# Designing a minibinder around an aspartate and its oily neighbors

A lone aspartate supplies the only acidic side chain at this site on a pyridoxamine 5'-phosphate oxidase N-terminal domain-containing protein from Thiotrichaceae. Around it lie a leucine-rich helical patch, a phenylalanine and a stretch studded with serines. All structures here are models, and each verdict on binding comes from computation rather than experiment.

The target sequence: MSKNPEETLGQLLKRAKTLQLATLDALGESSISYAPFVQDDAGNFYIFVSQLSSHTQEILQHPQLSVLLIEDEQEARQIFARTRVTYRCVAEVVVREAAEYAPLLDAMEMRFGNVVGLLRGLGDFVMFRLVPQSGRFVMGFGQAFVLAGEGLRELQHIGPGQA

The starting 91-residue minibinder: MKLSYADSLDELARFVRAGDFAGAEARAKELSAIPAREFEDTEPARLDAVDPDGVEWTIIVIPPPPDNPDEGPLFIVRSLEAGRAFNNPDI

Predicted structure:
Amino acid sequence: MSKNPEETLGQLLKRAKTLQLATLDALGESSISYAPFVQDDAGNFYIFVSQLSSHTQEILQHPQLSVLLIEDEQEARQIFARTRVTYRCVAEVVVREAAEYAPLLDAMEMRFGNVVGLLRGLGDFVMFRLVPQSGRFVMGFGQAFVLAGEGLRELQHIGPGQA
Amino acid sequence: MKLSYADSLDELARFVRAGDFAGAEARAKELSAIPAREFEDTEPARLDAVDPDGVEWTIIVIPPPPDNPDEGPLFIVRSLEAGRAFNNPDI
């Protein structure tokens, strides 16, 4: 019996500390970066990034982006078939006055430590909510899924030969 | 005996107050090369400074995780107003 796909995706999301980010730069070309994140119960991702960083400006200019979470190379049993998930997301700014702003930073501080306490006092950081629009999950050979349903929580297996 | 974050931040602030940004950058890199075990501090810290043109700068230090004491803390000298940062990890 293969591993439970829902449980495997849940473990991947729980263990990952950073998102790999695919954004567009000012020239319309691909740009890659990463950021630490937390996730809410609806499946939204949250990142807290500096206005001095290029990825922050890129997201502000073009809020459609993709994200990748992938198991570490050292933990992969099959390097050609690393467990991974991708999402297409739309970014929204969470303003400082929003009710969820402080609780989200508290969650980040719980997860990443007191460096978040320092960063939240600097004044130049932007909180983005990354709202998943679509997603694809792959585990091992031959197990690929499109994410569907509310919060993209349903896994729809892609038929034989489609990954 | 041990170095302190407060003294190190104060040193960087003096470069900023003098407008010696090349000196600030060079010193931040030197301080960041010193293993964290040589510092008495274990928590992040900050110090604000104003340069000769009245531009506000923030100087910060971020220690490595406790299980990496051979790693240096990251000393960053930055100003949003100036659009400049030295030794910035691009967060």

Initially, the binder's Pro44, Ile60 and Ile62 cover the target's helical patch at Val115, Leu118 and Leu122. Binder Arg78 forms a salt bridge with the aspartate, Asp124, while the binder's tail lies against target Ser50, Ser53 and Phe125.

## The tail and the helical patch

What does Asn88Ile do near the binder's tail? Predicted binding is weaker. Neither side chain holds a steady contact with the target, so the contacts leave this loss unexplained.

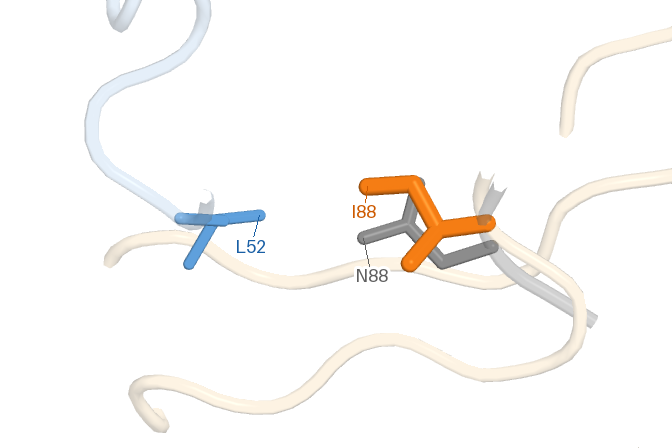
Asn88Ile near target Leu52, with the old side chain in gray, the new one in orange and the target in blue. These views use one predicted model apiece and draw its polar contacts as dashes; some don't hold up in repeat predictions, and the text doesn't count them.

What happens with Asp90Gly, two residues along? Predicted affinity hardly moves. Aspartate hydrogen-bonds to target Ser53, and glycine does so through its backbone, although binder Ile91 loses its backbone bond to target Ser50. The acidic side chain seems dispensable.

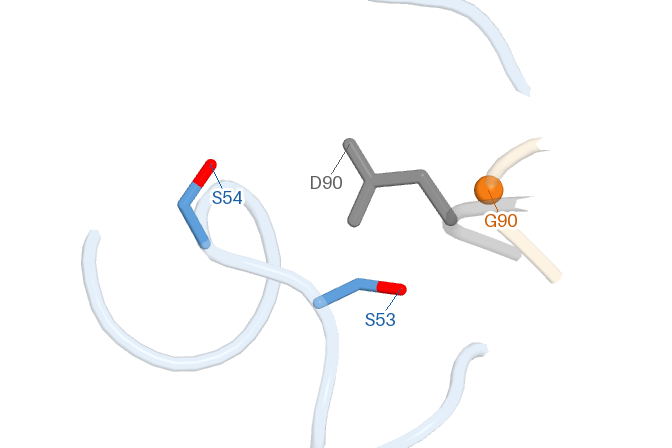
Asp90Gly beside target Ser53 and Ser54.

How does Glu43Ser/Ile60Leu/Ser79Ala fare? It is expected to be a weaker binder. The short serine at loop position 43 loses glutamate's hydrogen bond to target Asn114. Leu60 covers target Leu118 and Leu122 as isoleucine did, and Ala79 gives up a faint touch on target Leu52. No single mutation can be blamed.

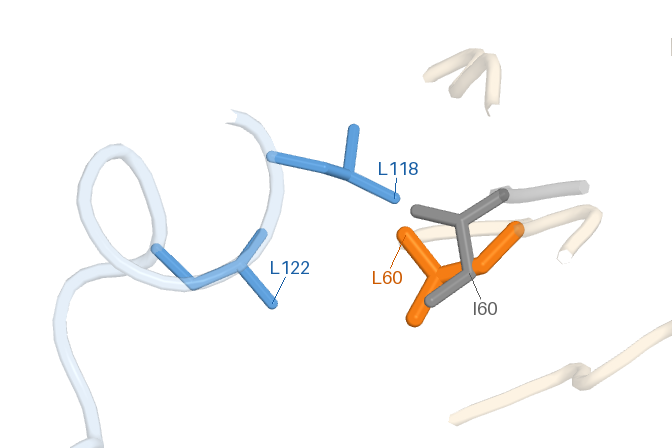
Ile60Leu against target Leu118 and Leu122.

## The binder's loops and strands

Does Pro69Ser, in a binder loop, make a difference? Predicted binding is essentially unchanged. Neither residue engages the target, and the loop apparently tolerates losing proline's rigidity.

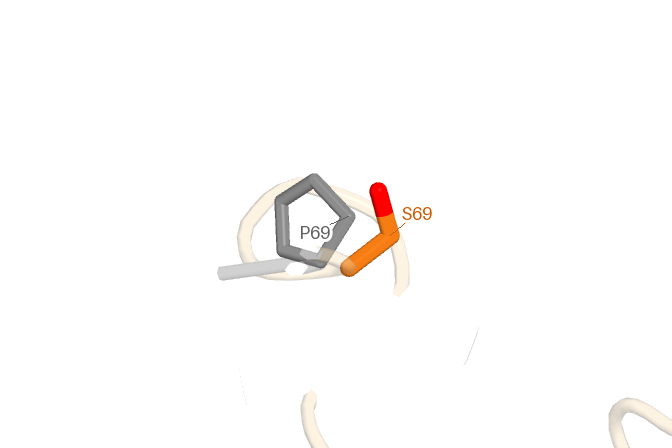
Pro69Ser, with no target residue close enough to draw.

What about Arg84Lys, on the binder's fourth strand? Predicted affinity stays about level. Both positively charged side chains only graze target Leu52, and a new contact between binder Arg46 and target Leu122 brings no evident benefit.

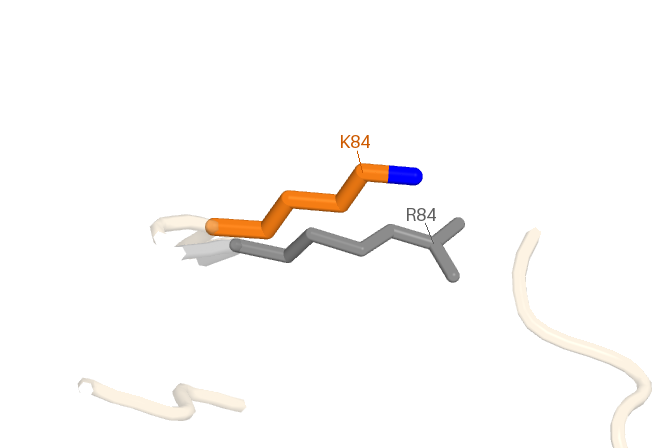
Arg84Lys, with no target residue within drawing distance.

What follows from Arg78Gln, on the third strand? The design is predicted to bind more weakly. Arginine lies along target Leu52 and pairs with Asp124, whereas glutamine is shorter and neutral. Losing the salt bridge is a plausible cause, but the new complex is too uncertain to read contacts from.

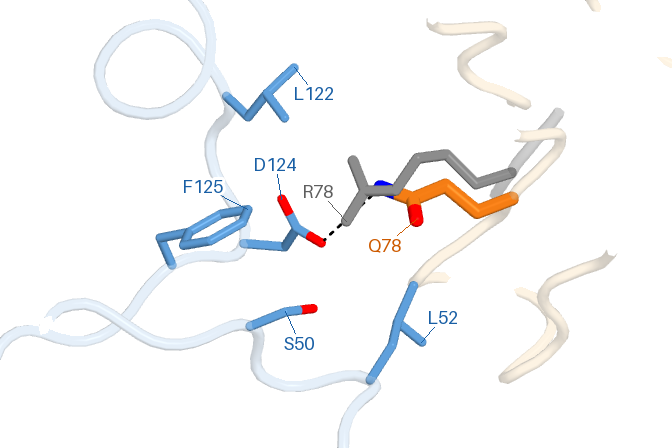
Arg78Gln amid target Ser50, Leu52, Leu122, Asp124 and Phe125.

## The last residue and the central contacts

How does the final residue respond to Ile91Met? Predicted affinity increases, making this the best design so far. Methionine keeps isoleucine's backbone hydrogen bonds to target Ser50 and Ser53 and its contact with Phe125, and it also reaches Leu119. Its longer, flexible chain probably fills this hydrophobic spot better. Binder Asp90 also settles against target Ser53.

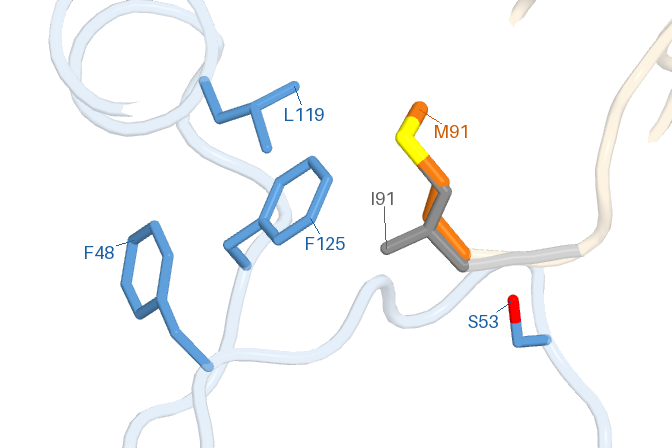
Ile91Met among target Phe48, Ser53, Leu119 and Phe125.

With Met91 carried forward, what does Ser79Ile do? Predicted binding is far weaker, and the model offers no reliable placement of the binder. The original serine only brushes target Leu52. A bulky, branched replacement might disturb the strand that carries Arg78, though the contacts cannot establish that.

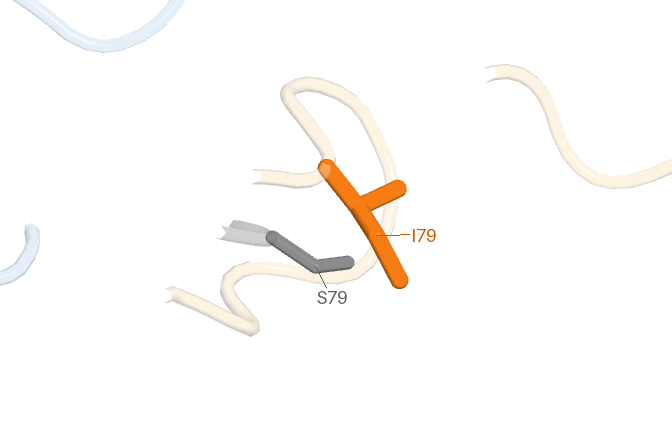
Ser79Ile, with no target residue near enough to show.

And Glu43His/Arg78His/Asp90Tyr? This combination is predicted to diminish binding sharply. It replaces three polar partners of the target: Glu43 for Asn114, Asp90 for Ser53, and Arg78 for Asp124 and, in the best design so far, Ser50 too. Histidine is short and mostly neutral, an unlikely substitute for arginine, but the complex is unresolved and the three effects cannot be separated.

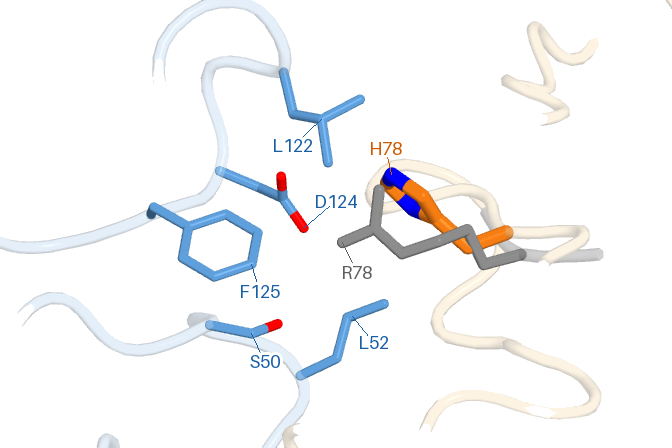
Arg78His near target Ser50, Leu52, Leu122, Asp124 and Phe125.

## Around Leu122 and Asp124

What comes of Arg46Lys, on the first strand? The design is expected to bind about as well. Arginine hydrogen-bonds to the backbone of target Gly121 and rests on Leu122, while lysine merely skims Leu118 and Leu122. Those arginine contacts appear to contribute little.

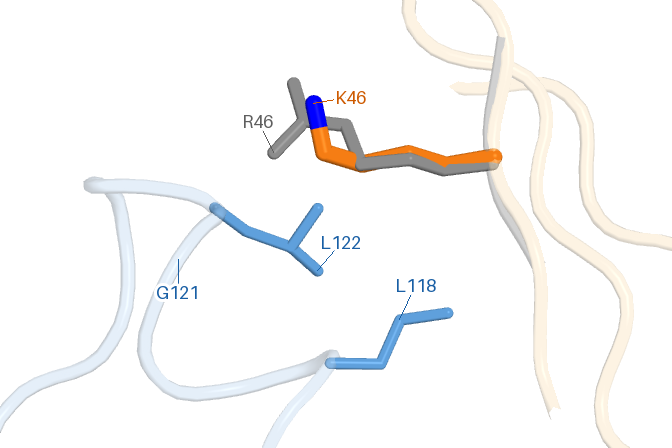
Arg46Lys beside target Leu118, Gly121 and Leu122.

How does Arg78Tyr compare? Predicted affinity decreases. Tyrosine still lies against target Leu52, and it contacts and hydrogen-bonds to Asp124, but the salt bridge and the bond to Ser50 are gone. A neutral hydroxyl seems an incomplete replacement for arginine's charged, multi-donor tip.

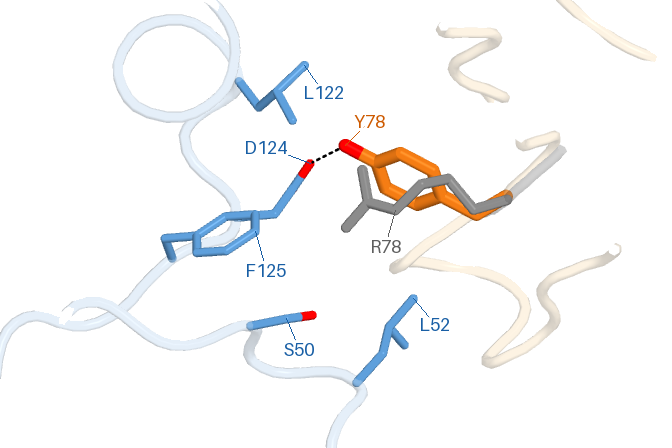
Arg78Tyr facing target Ser50, Leu52, Leu122, Asp124 and Phe125.

What does Leu80Pro bring to the adjoining loop? It is predicted to boost binding, and it joins Met91 in the best design so far. Leucine touches target Leu52 and Asp124, while proline here touches only Asp124. The contacts do not explain the gain, but proline may stiffen the loop in a useful shape.

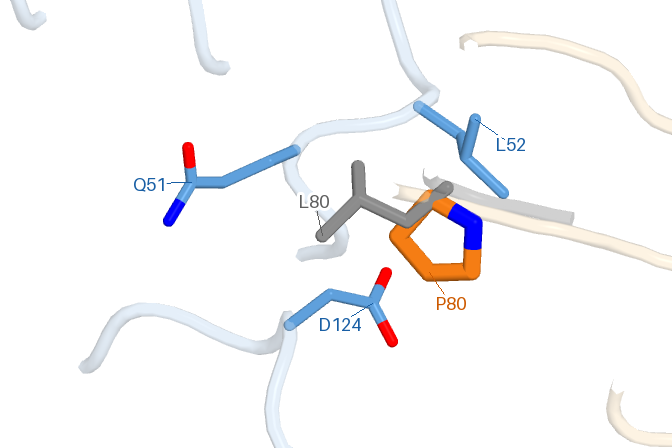
Leu80Pro next to target Gln51, Leu52 and Asp124.

## The outer loops and the serine-rich edge

Does Arg37Ser, in another binder loop, change anything? Predicted binding holds steady. Neither residue has a lasting contact with the target, so this positive charge appears unimportant to the interface.

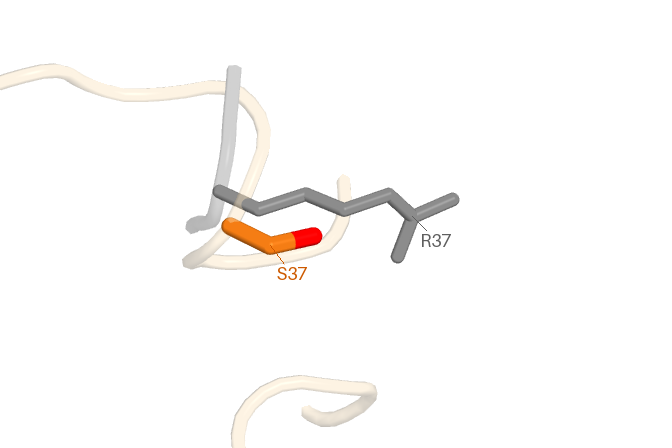
Arg37Ser, with no target residue in drawing range.

What is the effect of Asp90Glu? Predicted affinity is much the same. In the best design so far, aspartate only grazes target Leu52 and Ser53, whereas the longer glutamate reaches the backbone of Ser54 with a hydrogen bond. An exposed bond like this may gain little over bonding to water.

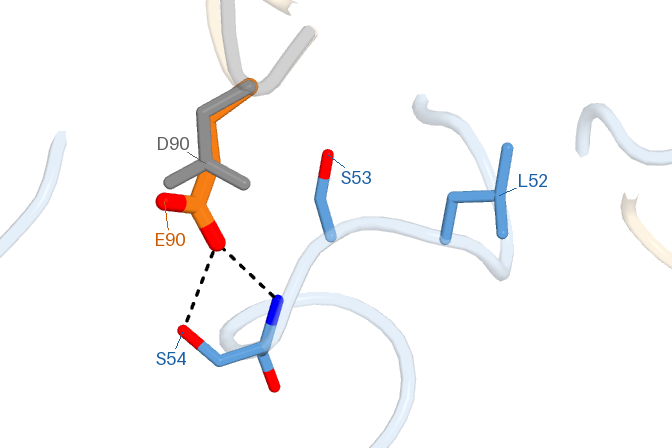
Asp90Glu near target Leu52, Ser53 and Ser54.

Where does Glu43Val/Glu56Pro/Asn88Trp lead? The design is predicted to bind more tightly, and all three mutations enter the best design so far. Asn88 only brushed target Leu52, but tryptophan spreads over Ser50, Leu52 and Phe125 and hydrogen-bonds to Ser53, while binder Met91 lets go of Phe125. Val43 loses the hydrogen bond to target Asn114, and position 56, on the second strand, has no steady contact before or after.

A broad ring with a hydrogen-bond donor suits this partly oily, partly polar surface, and isoleucine at 88 offered neither feature. Tryptophan is thus a likely contributor, but no design tests it alone.

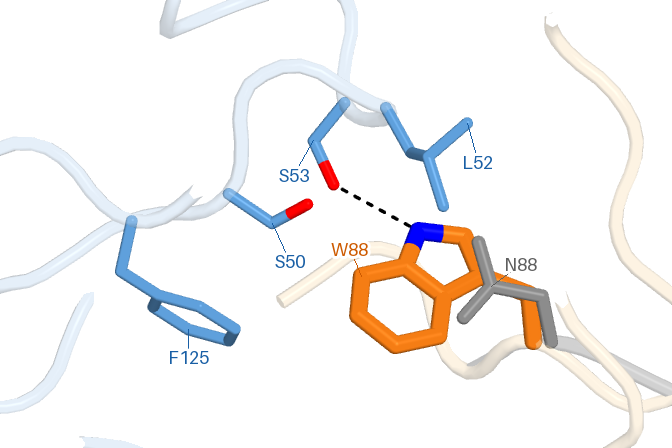
Asn88Trp against target Ser50, Leu52, Ser53 and Phe125.

What happens with Arg78Phe? It is expected to be a much weaker binder. Phenylalanine contacts target Leu52 and Leu122 but can bond to neither Asp124 nor Ser50. Elsewhere, binder Arg46 gains contact with Leu122, Ile60 loses it, and Asp90 drops its backbone bond to Ser53. Hydrophobic contact apparently cannot make up for leaving the aspartate without its partner.

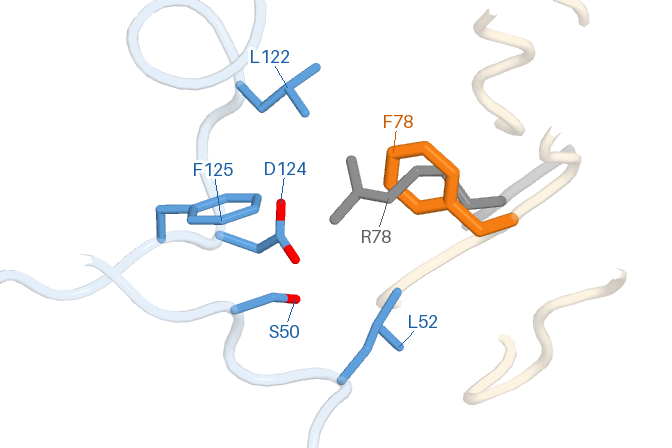
Arg78Phe among target Ser50, Leu52, Leu122, Asp124 and Phe125.

## What this target wants

The best design overall carries Glu43Val/Glu56Pro/Leu80Pro/Asn88Trp/Ile91Met. It is predicted to bind far more tightly than the start, with a confidently modelled interface.

Its sequence: MKLSYADSLDELARFVRAGDFAGAEARAKELSAIPAREFEDTVPARLDAVDPDGVPWTIIVIPPPPDNPDEGPLFIVRSPEAGRAFNWPDM

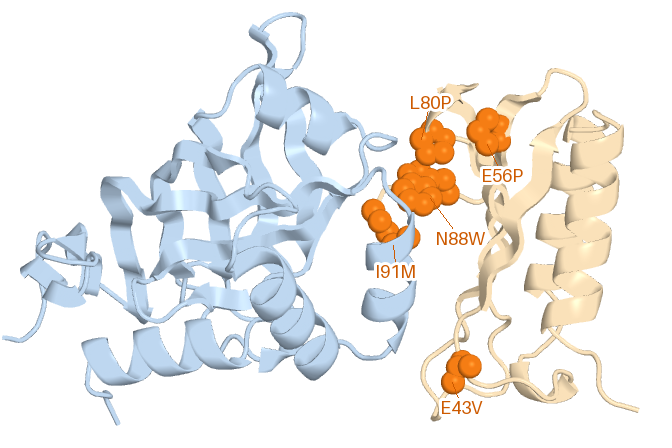
The final complex, with the target in pale blue, the binder in pale orange and side chains that differ from the start as orange spheres.

The predictions favor arginine at binder position 78, where it pairs with target Asp124, bonds to Ser50 and lies along Leu52. Nearby, they favor serine at 79 and proline at 80, which touches both Leu52 and Asp124 in the final model.

In the tail, they favor methionine at 91, reaching target Leu119 while its backbone bonds to Ser50 and Ser53. Tryptophan at 88 covers target Leu52 and Phe125, though its support comes only in company with Val43 and Pro56. The binder's nonpolar Pro44, Ile60 and Ile62 still cover the helical patch, but none was varied alone.

Binder positions 37, 46, 69, 84 and 90 tolerate the single substitutions tried. The predictions argue against isoleucine at 79 or 88, and most consistently against replacing Arg78 with a neutral side chain.